Mutating a nanobody against the scorpion toxin BmK M1

The target was the alpha-like toxin BmK M1, from the Buthidae: MNYLVMISFALLLMTGVESVRDAYIAKPHNCVYECARNEYCNDLCTKNGAKSGYCQWVGKYGNGCWCIELPDNVPIRVPGKCHR

The starting design was a nanobody: EVQLVESGGGLVQPGGSLRLSCAASGFIFSNGIMSWVRQAPGKGLEWIGRIYPNGVTRYNPSLKSLVTISRDNSKNTLYLQMNSLRAEDTATYYCAKANPDIPLYLGSVRGLDYWGQGTTVTVSS

Structure prediction before any mutation:
Amino acid sequence: MNYLVMISFALLLMTGVESVRDAYIAKPHNCVYECARNEYCNDLCTKNGAKSGYCQWVGKYGNGCWCIELPDNVPIRVPGKCHR
Amino acid sequence: EVQLVESGGGLVQPGGSLRLSCAASGFIFSNGIMSWVRQAPGKGLEWIGRIYPNGVTRYNPSLKSLVTISRDNSKNTLYLQMNSLRAEDTATYYCAKANPDIPLYLGSVRGLDYWGQGTTVTVSS
């Protein structure tokens, strides 16, 4: 593997790390996935490319699925209203 | 009002260990996503890690072997255990609370809404 290929591979790994984040995974219209069990959220999050997931109560959102290292192309809960 | 107060800083010899504490009030601590951040003199902020309400931790890869973050929800207290300290670990150490509406990236201080005033650790012979 030549030097240029190794540099490109290292850059892709750095970009890959920065292209994931921890967040509430969103349903359509900016809504969280309500939950009762960590296993449910782990399955949902990993199906969507995340490392893991938890059913986590964080402030005003109640129990929602929080994903660890969710790819940036997967929608997340953002500030604003949830429209069902 | 959210308040975060760090303590436990001081002078420590190289190779030593230190545990920092962060007393939290003004919110339901057991629901908070909590972080530690440090700033060496004349340097930028360096994210150390975070701990989720369920106890799961995420660490800065370059510090992972040196630090342990824990929490005691019954005491509303966040902890940072540091081992094998070196002169380059001299810094002001901050406790911070994350905003869950902001995506949290590994190695970034983005999304930290509330900060303590910091406690200073000096590693010197």

All structures and binding effects were computed, not measured. Numbering is sequential along each chain and follows no antibody scheme.

The nanobody sat with CDR2 and CDR3 converging on target D22, which formed salt bridges with binder R50 and R58 and hydrogen bonds with binder Y52 and the L104 backbone. Binder I33, Y52 and L104 gathered around target W66, while binder N31 in CDR1 rested against target W57. Each mutant was built on the best design so far, the parent, and compared with it.

1. L106P changed a CDR3 leucine that had no lasting contact with the target. For this variant, predicted binding persisted essentially unchanged, and the parent was kept. The proline only grazed target V20, and binder P103 picked up target A23, probably too little to matter.

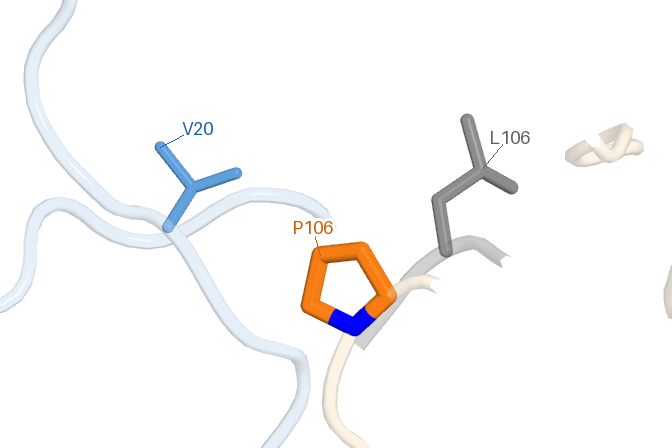
L106P beside target V20, with the old side chain gray, the new one orange and the target residue blue. Here and below, any dashes link polar atoms that lie close in one sampled model; the text goes by what most predictions agree on, which may be fewer bonds.

2. V56W+P103Y replaced a CDR2 valine without a regular partner and a CDR3 proline lying against target R21 and I76. When the pair was modeled, the complex was greatly destabilized. No reliable pose emerged, so crowding by the two aromatic rings was only a possibility.

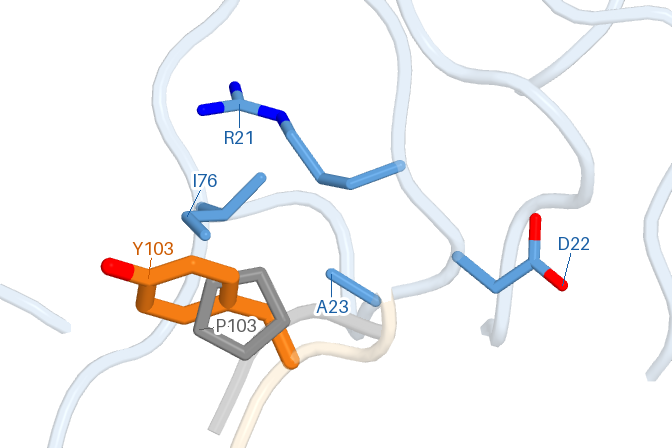
P103Y with target R21, D22, A23 and I76.

3. P103Y+L104E changed the same proline and its neighboring leucine, which touched target W66 and bonded backbone to backbone with target D22. The predicted affinity trailed that of the parent. The tyrosine merely brushed target D22 and W66, and the glutamate found no stable partner. An acid may have been unwelcome so near D22, though neither mutation was tested alone.

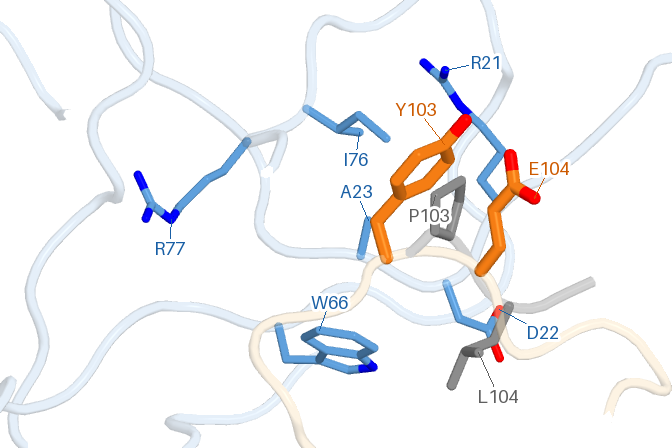
P103Y+L104E with target R21, D22, W66 and I76.

4. R58Y replaced the CDR2 arginine that formed salt bridges with target D22 and E69. Under this mutation, the interface was expected to become weaker. Tyrosine lay against target I68 and hydrogen-bonded to E69 but made neither bridge, suggesting that a bulky neutral ring was a poor trade beside these acids.

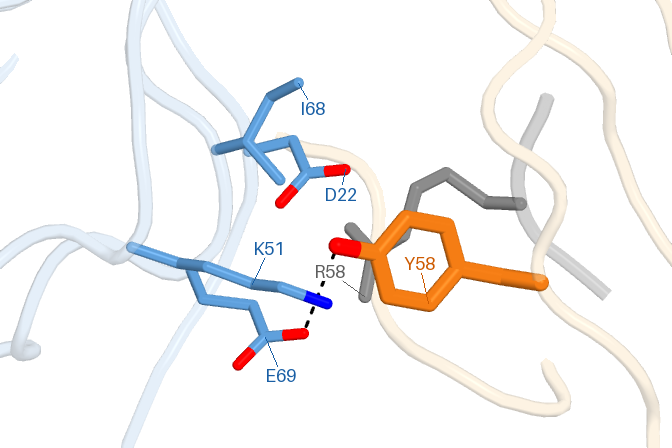
R58Y with target D22, K51, I68 and E69.

5. R50K+N54Q+L104E altered two partners of target D22, along with a CDR2 asparagine resting on target Y54. With these mutations, the modeled complex seemed far more loosely bound. There was no trustworthy pose to explain why, although L104E had now appeared in two losses.

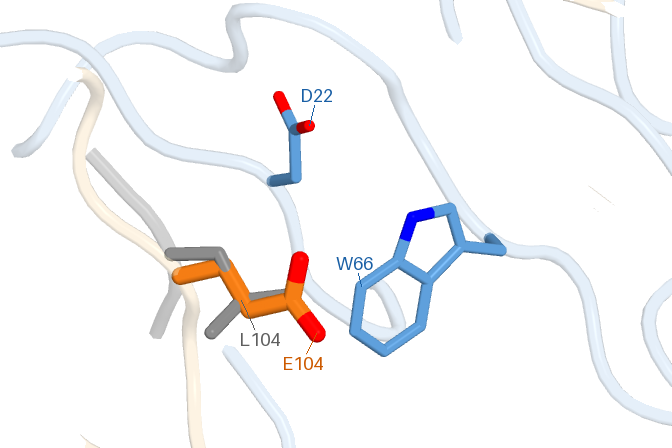
L104E with target D22 and W66.

6. P53Q+D101V changed a CDR2 proline touching target Q56 and a CDR3 aspartate skimming target Y61, R77 and P79. For this variant, binding was predicted to deteriorate. The nanobody could not be placed with confidence, leaving the cause open.

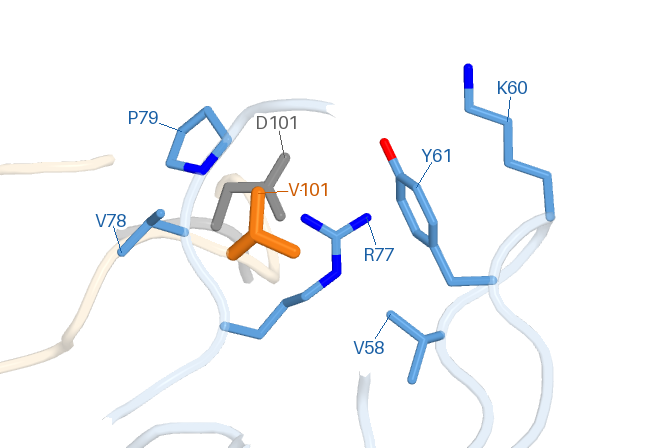
D101V with target K60, Y61, R77 and P79.

7. P53L+D101E revisited those two residues, this time preserving the negative charge. When it was modeled, the complex was destabilized, again without a dependable pose. Both mutants removed the proline, so its rigidity may have mattered, but the changes at 101 could equally have been responsible.

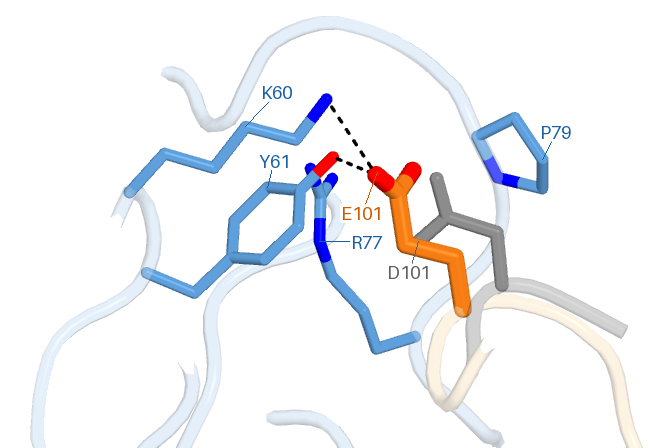
D101E with target K60, Y61, R77 and P79.

8. R58K+P100M replaced the arginine bridging target D22 and E69 and a CDR3 proline touching target V58. The computed affinity exceeded that of the parent, and this mutant took its place. Lysine preserved both salt bridges, methionine reached target Y24, Q56 and W66, and binder N31 gained a backbone hydrogen bond to Q56. The flexible, nonpolar methionine plausibly suited that aromatic patch, though the credit belonged to the pair.

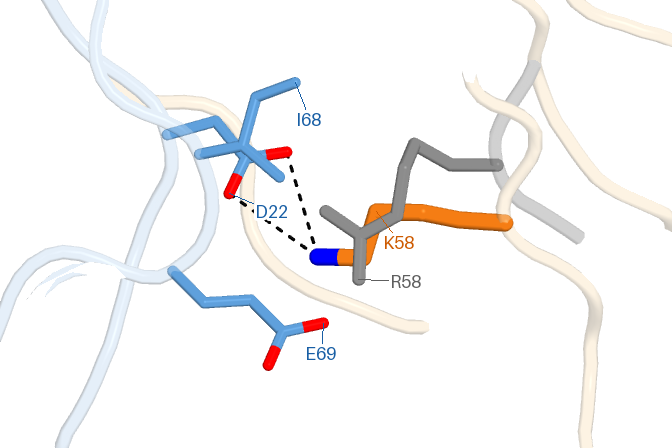
R58K with target D22, I68 and E69.

9. P53N+N54W changed two CDR2 residues that now both leaned on target Y54. Under these mutations, the interface was predicted to weaken. Tryptophan spread across target Y54, Q56, V58 and W66, but the new asparagine scarcely reached target W57. Binder I33 lost target W66 and binder Y52 lost target Y54, so the large ring may have gained its contacts by displacing others.

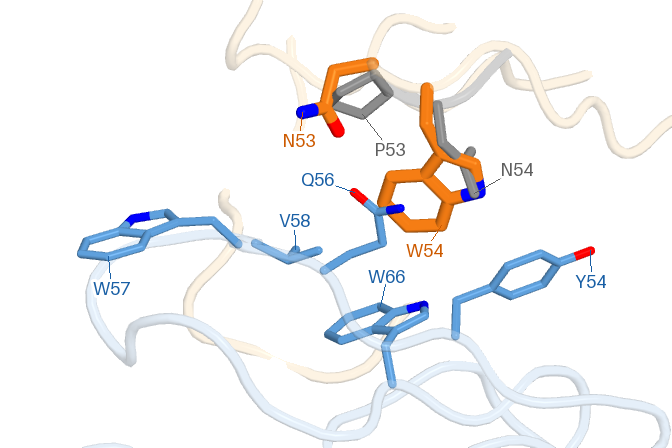
P53N+N54W with target Y54, Q56, W57, V58 and W66, the old binder overlaid on the new pose.

10. N31V+I33H+L104K replaced an asparagine hydrogen-bonded to target Q56 and W57 and two hydrophobic residues on target W66. With this trio, the computed complex seemed more loosely bound. Histidine bonded to target Y54 and Q56, and lysine kept the leucine's contacts, but valine lost the bond to W57 and binder M100 left W66. More polar neighbors perhaps suited that tryptophan poorly.

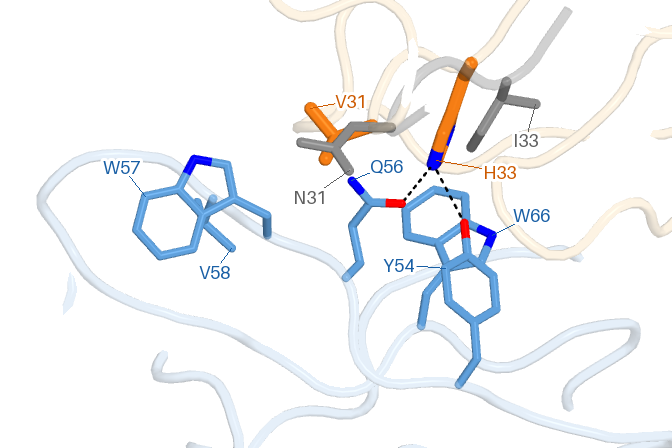
N31V+I33H with target Y54, Q56, W57 and W66.

11. N31G+R50N changed that same CDR1 asparagine and a CDR2 arginine salt-bridged to target D22. For this variant, predicted binding improved, and both mutations were carried forward. The new residues made only glancing contact, while binder I28 settled against target V58. Glycine may have let CDR1 adjust, but the contacts did not readily explain the gain.

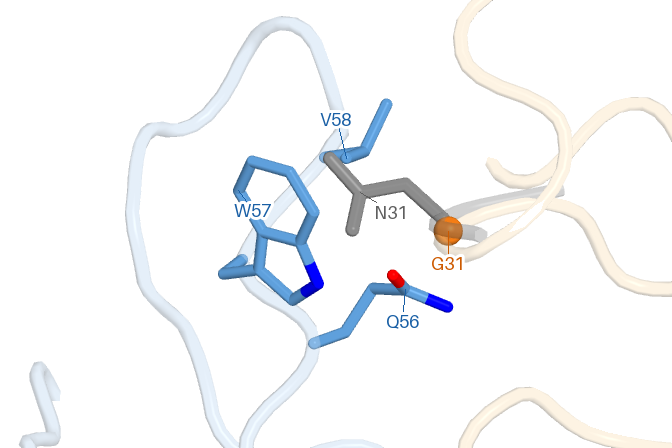
N31G with target Q56, W57 and V58.

12. M100P restored the original proline in place of the methionine lying on target Q56 and W66. When the reversion was modeled, the complex was strongly destabilized. Proline touched target V58 instead, while binder I28 lost V58 and binder D101 lost its packing against target K60. This parent apparently depended on methionine's reach.

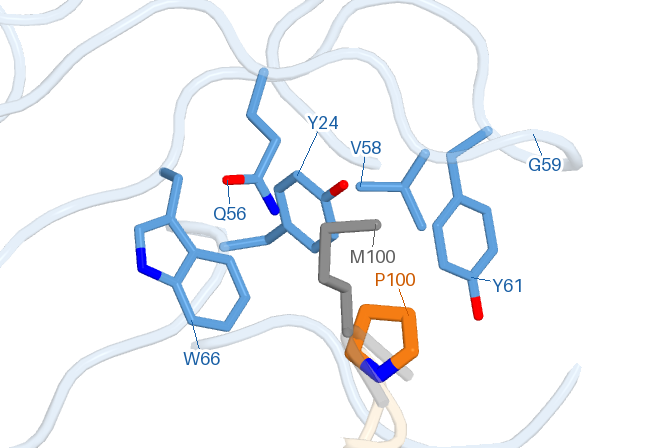
M100P with target Y24, Q56, V58 and W66.

13. Y52H replaced the CDR2 tyrosine that hydrogen-bonded to target D22 and touched target Y54 and I68. The predicted affinity surpassed the parent's, making this the new parent. Histidine kept those contacts, and hydrogen bonds appeared from the binder's G31 backbone to target Q56 and from binder D101 to target Y61. The smaller ring may have allowed a closer fit.

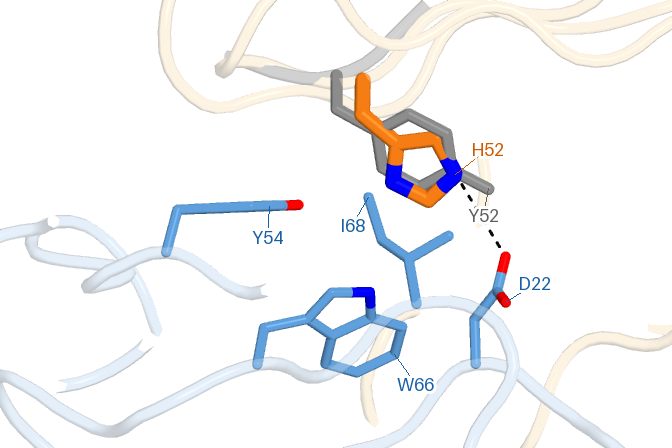
Y52H with target D22, Y54, W66 and I68.

14. M100P+L106P replaced the methionine on target Q56 and W66 and the still unengaged CDR3 leucine. Under this pair, the interface was expected to become neither stronger nor weaker, so the parent stayed. Binder P100 touched target V58 and G59 and made a backbone bond to Q56, binder P106 met target V20, and binder D101 bonded to target Y24 and K60. These contacts may have made up for losing methionine.

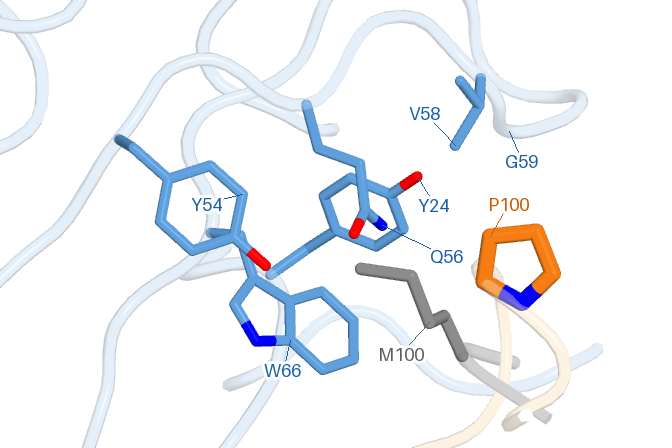
M100P with target Q56, V58, G59 and W66.

15. K58S shortened the lysine that bridged to target D22 and lay along target I68 and E69. With serine, the modeled complex seemed about as tightly bound, and the parent was retained. Serine hydrogen-bonded to E69, binder N50 and N54 bonded to target D22 and S52 respectively, and binder V56 met target K51. Together these probably offset the lost bridge.

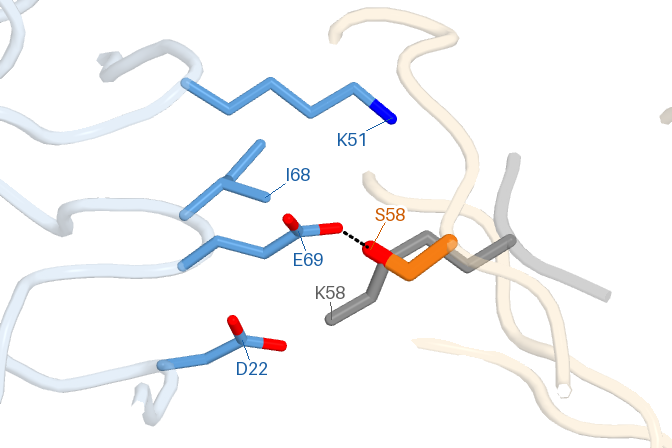
K58S with target D22, K51, I68 and E69.

16. N50R+K58S+L106F combined that lysine replacement with changes at two positions lacking steady contacts. For this variant, binding was predicted to improve, and all three mutations were kept. Arginine regained its salt bridge to target D22, and serine bonded to target E69. Phenylalanine lay against target V20 and E69 and bonded backbone to backbone with V20. Since K58S alone had been neutral, the gain likely required one or both of the others.

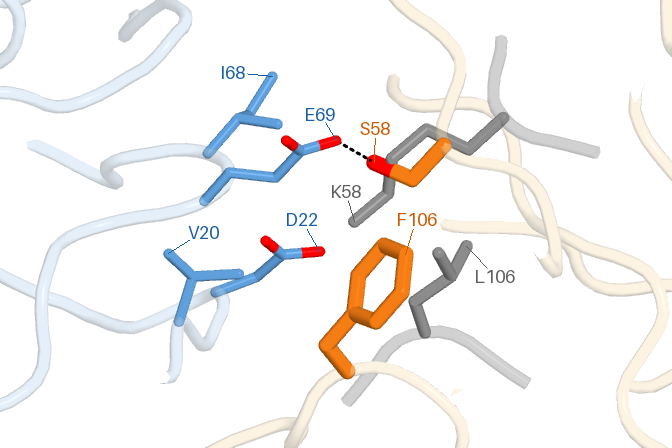
K58S+L106F with target V20, D22, I68 and E69.

The best design carried N31G+Y52H+R58S+P100M+L106F, with position 50 back to arginine, and was predicted to bind far better than the start, through a confidently modeled interface. Its sequence was: EVQLVESGGGLVQPGGSLRLSCAASGFIFSGGIMSWVRQAPGKGLEWIGRIHPNGVTSYNPSLKSLVTISRDNSKNTLYLQMNSLRAEDTATYYCAKANMDIPLYFGSVRGLDYWGQGTTVTVSS

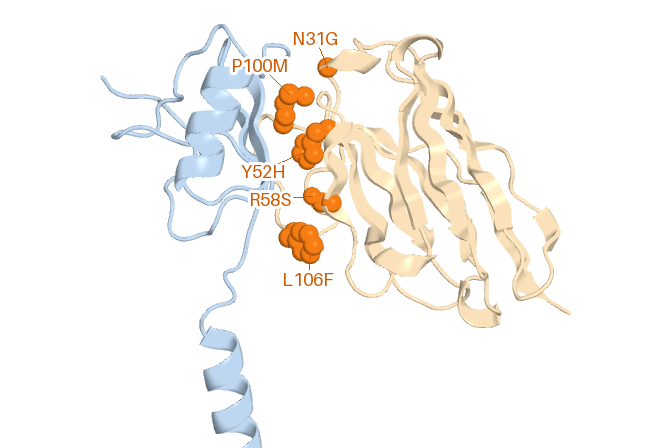
The final complex, with the target pale blue, the binder pale orange and side chains that differ from the start as orange spheres.

Against this target, the predictions favored surrounding target D22 with complementary partners: a positive charge at binder 50, a compact hydrogen-bonding ring at 52 and the backbone of 104. Individual salt bridges were negotiable, as binder 58 accepted lysine or serine, and asparagine served at 50 alongside N31G. Around target W66, the models favored nonpolar side chains, namely binder I33, M100 and L104. At the edges, glycine at binder 31 and phenylalanine at 106 made backbone bonds to target Q56 and V20, although each arrived with other mutations.

The predictions disfavored tyrosine at binder 58 and proline at 100 without compensating contacts. Combinations that replaced binder P53, enlarged N54, put tyrosine at 103 or placed a charge at 104 also fared worse, though those effects were never isolated.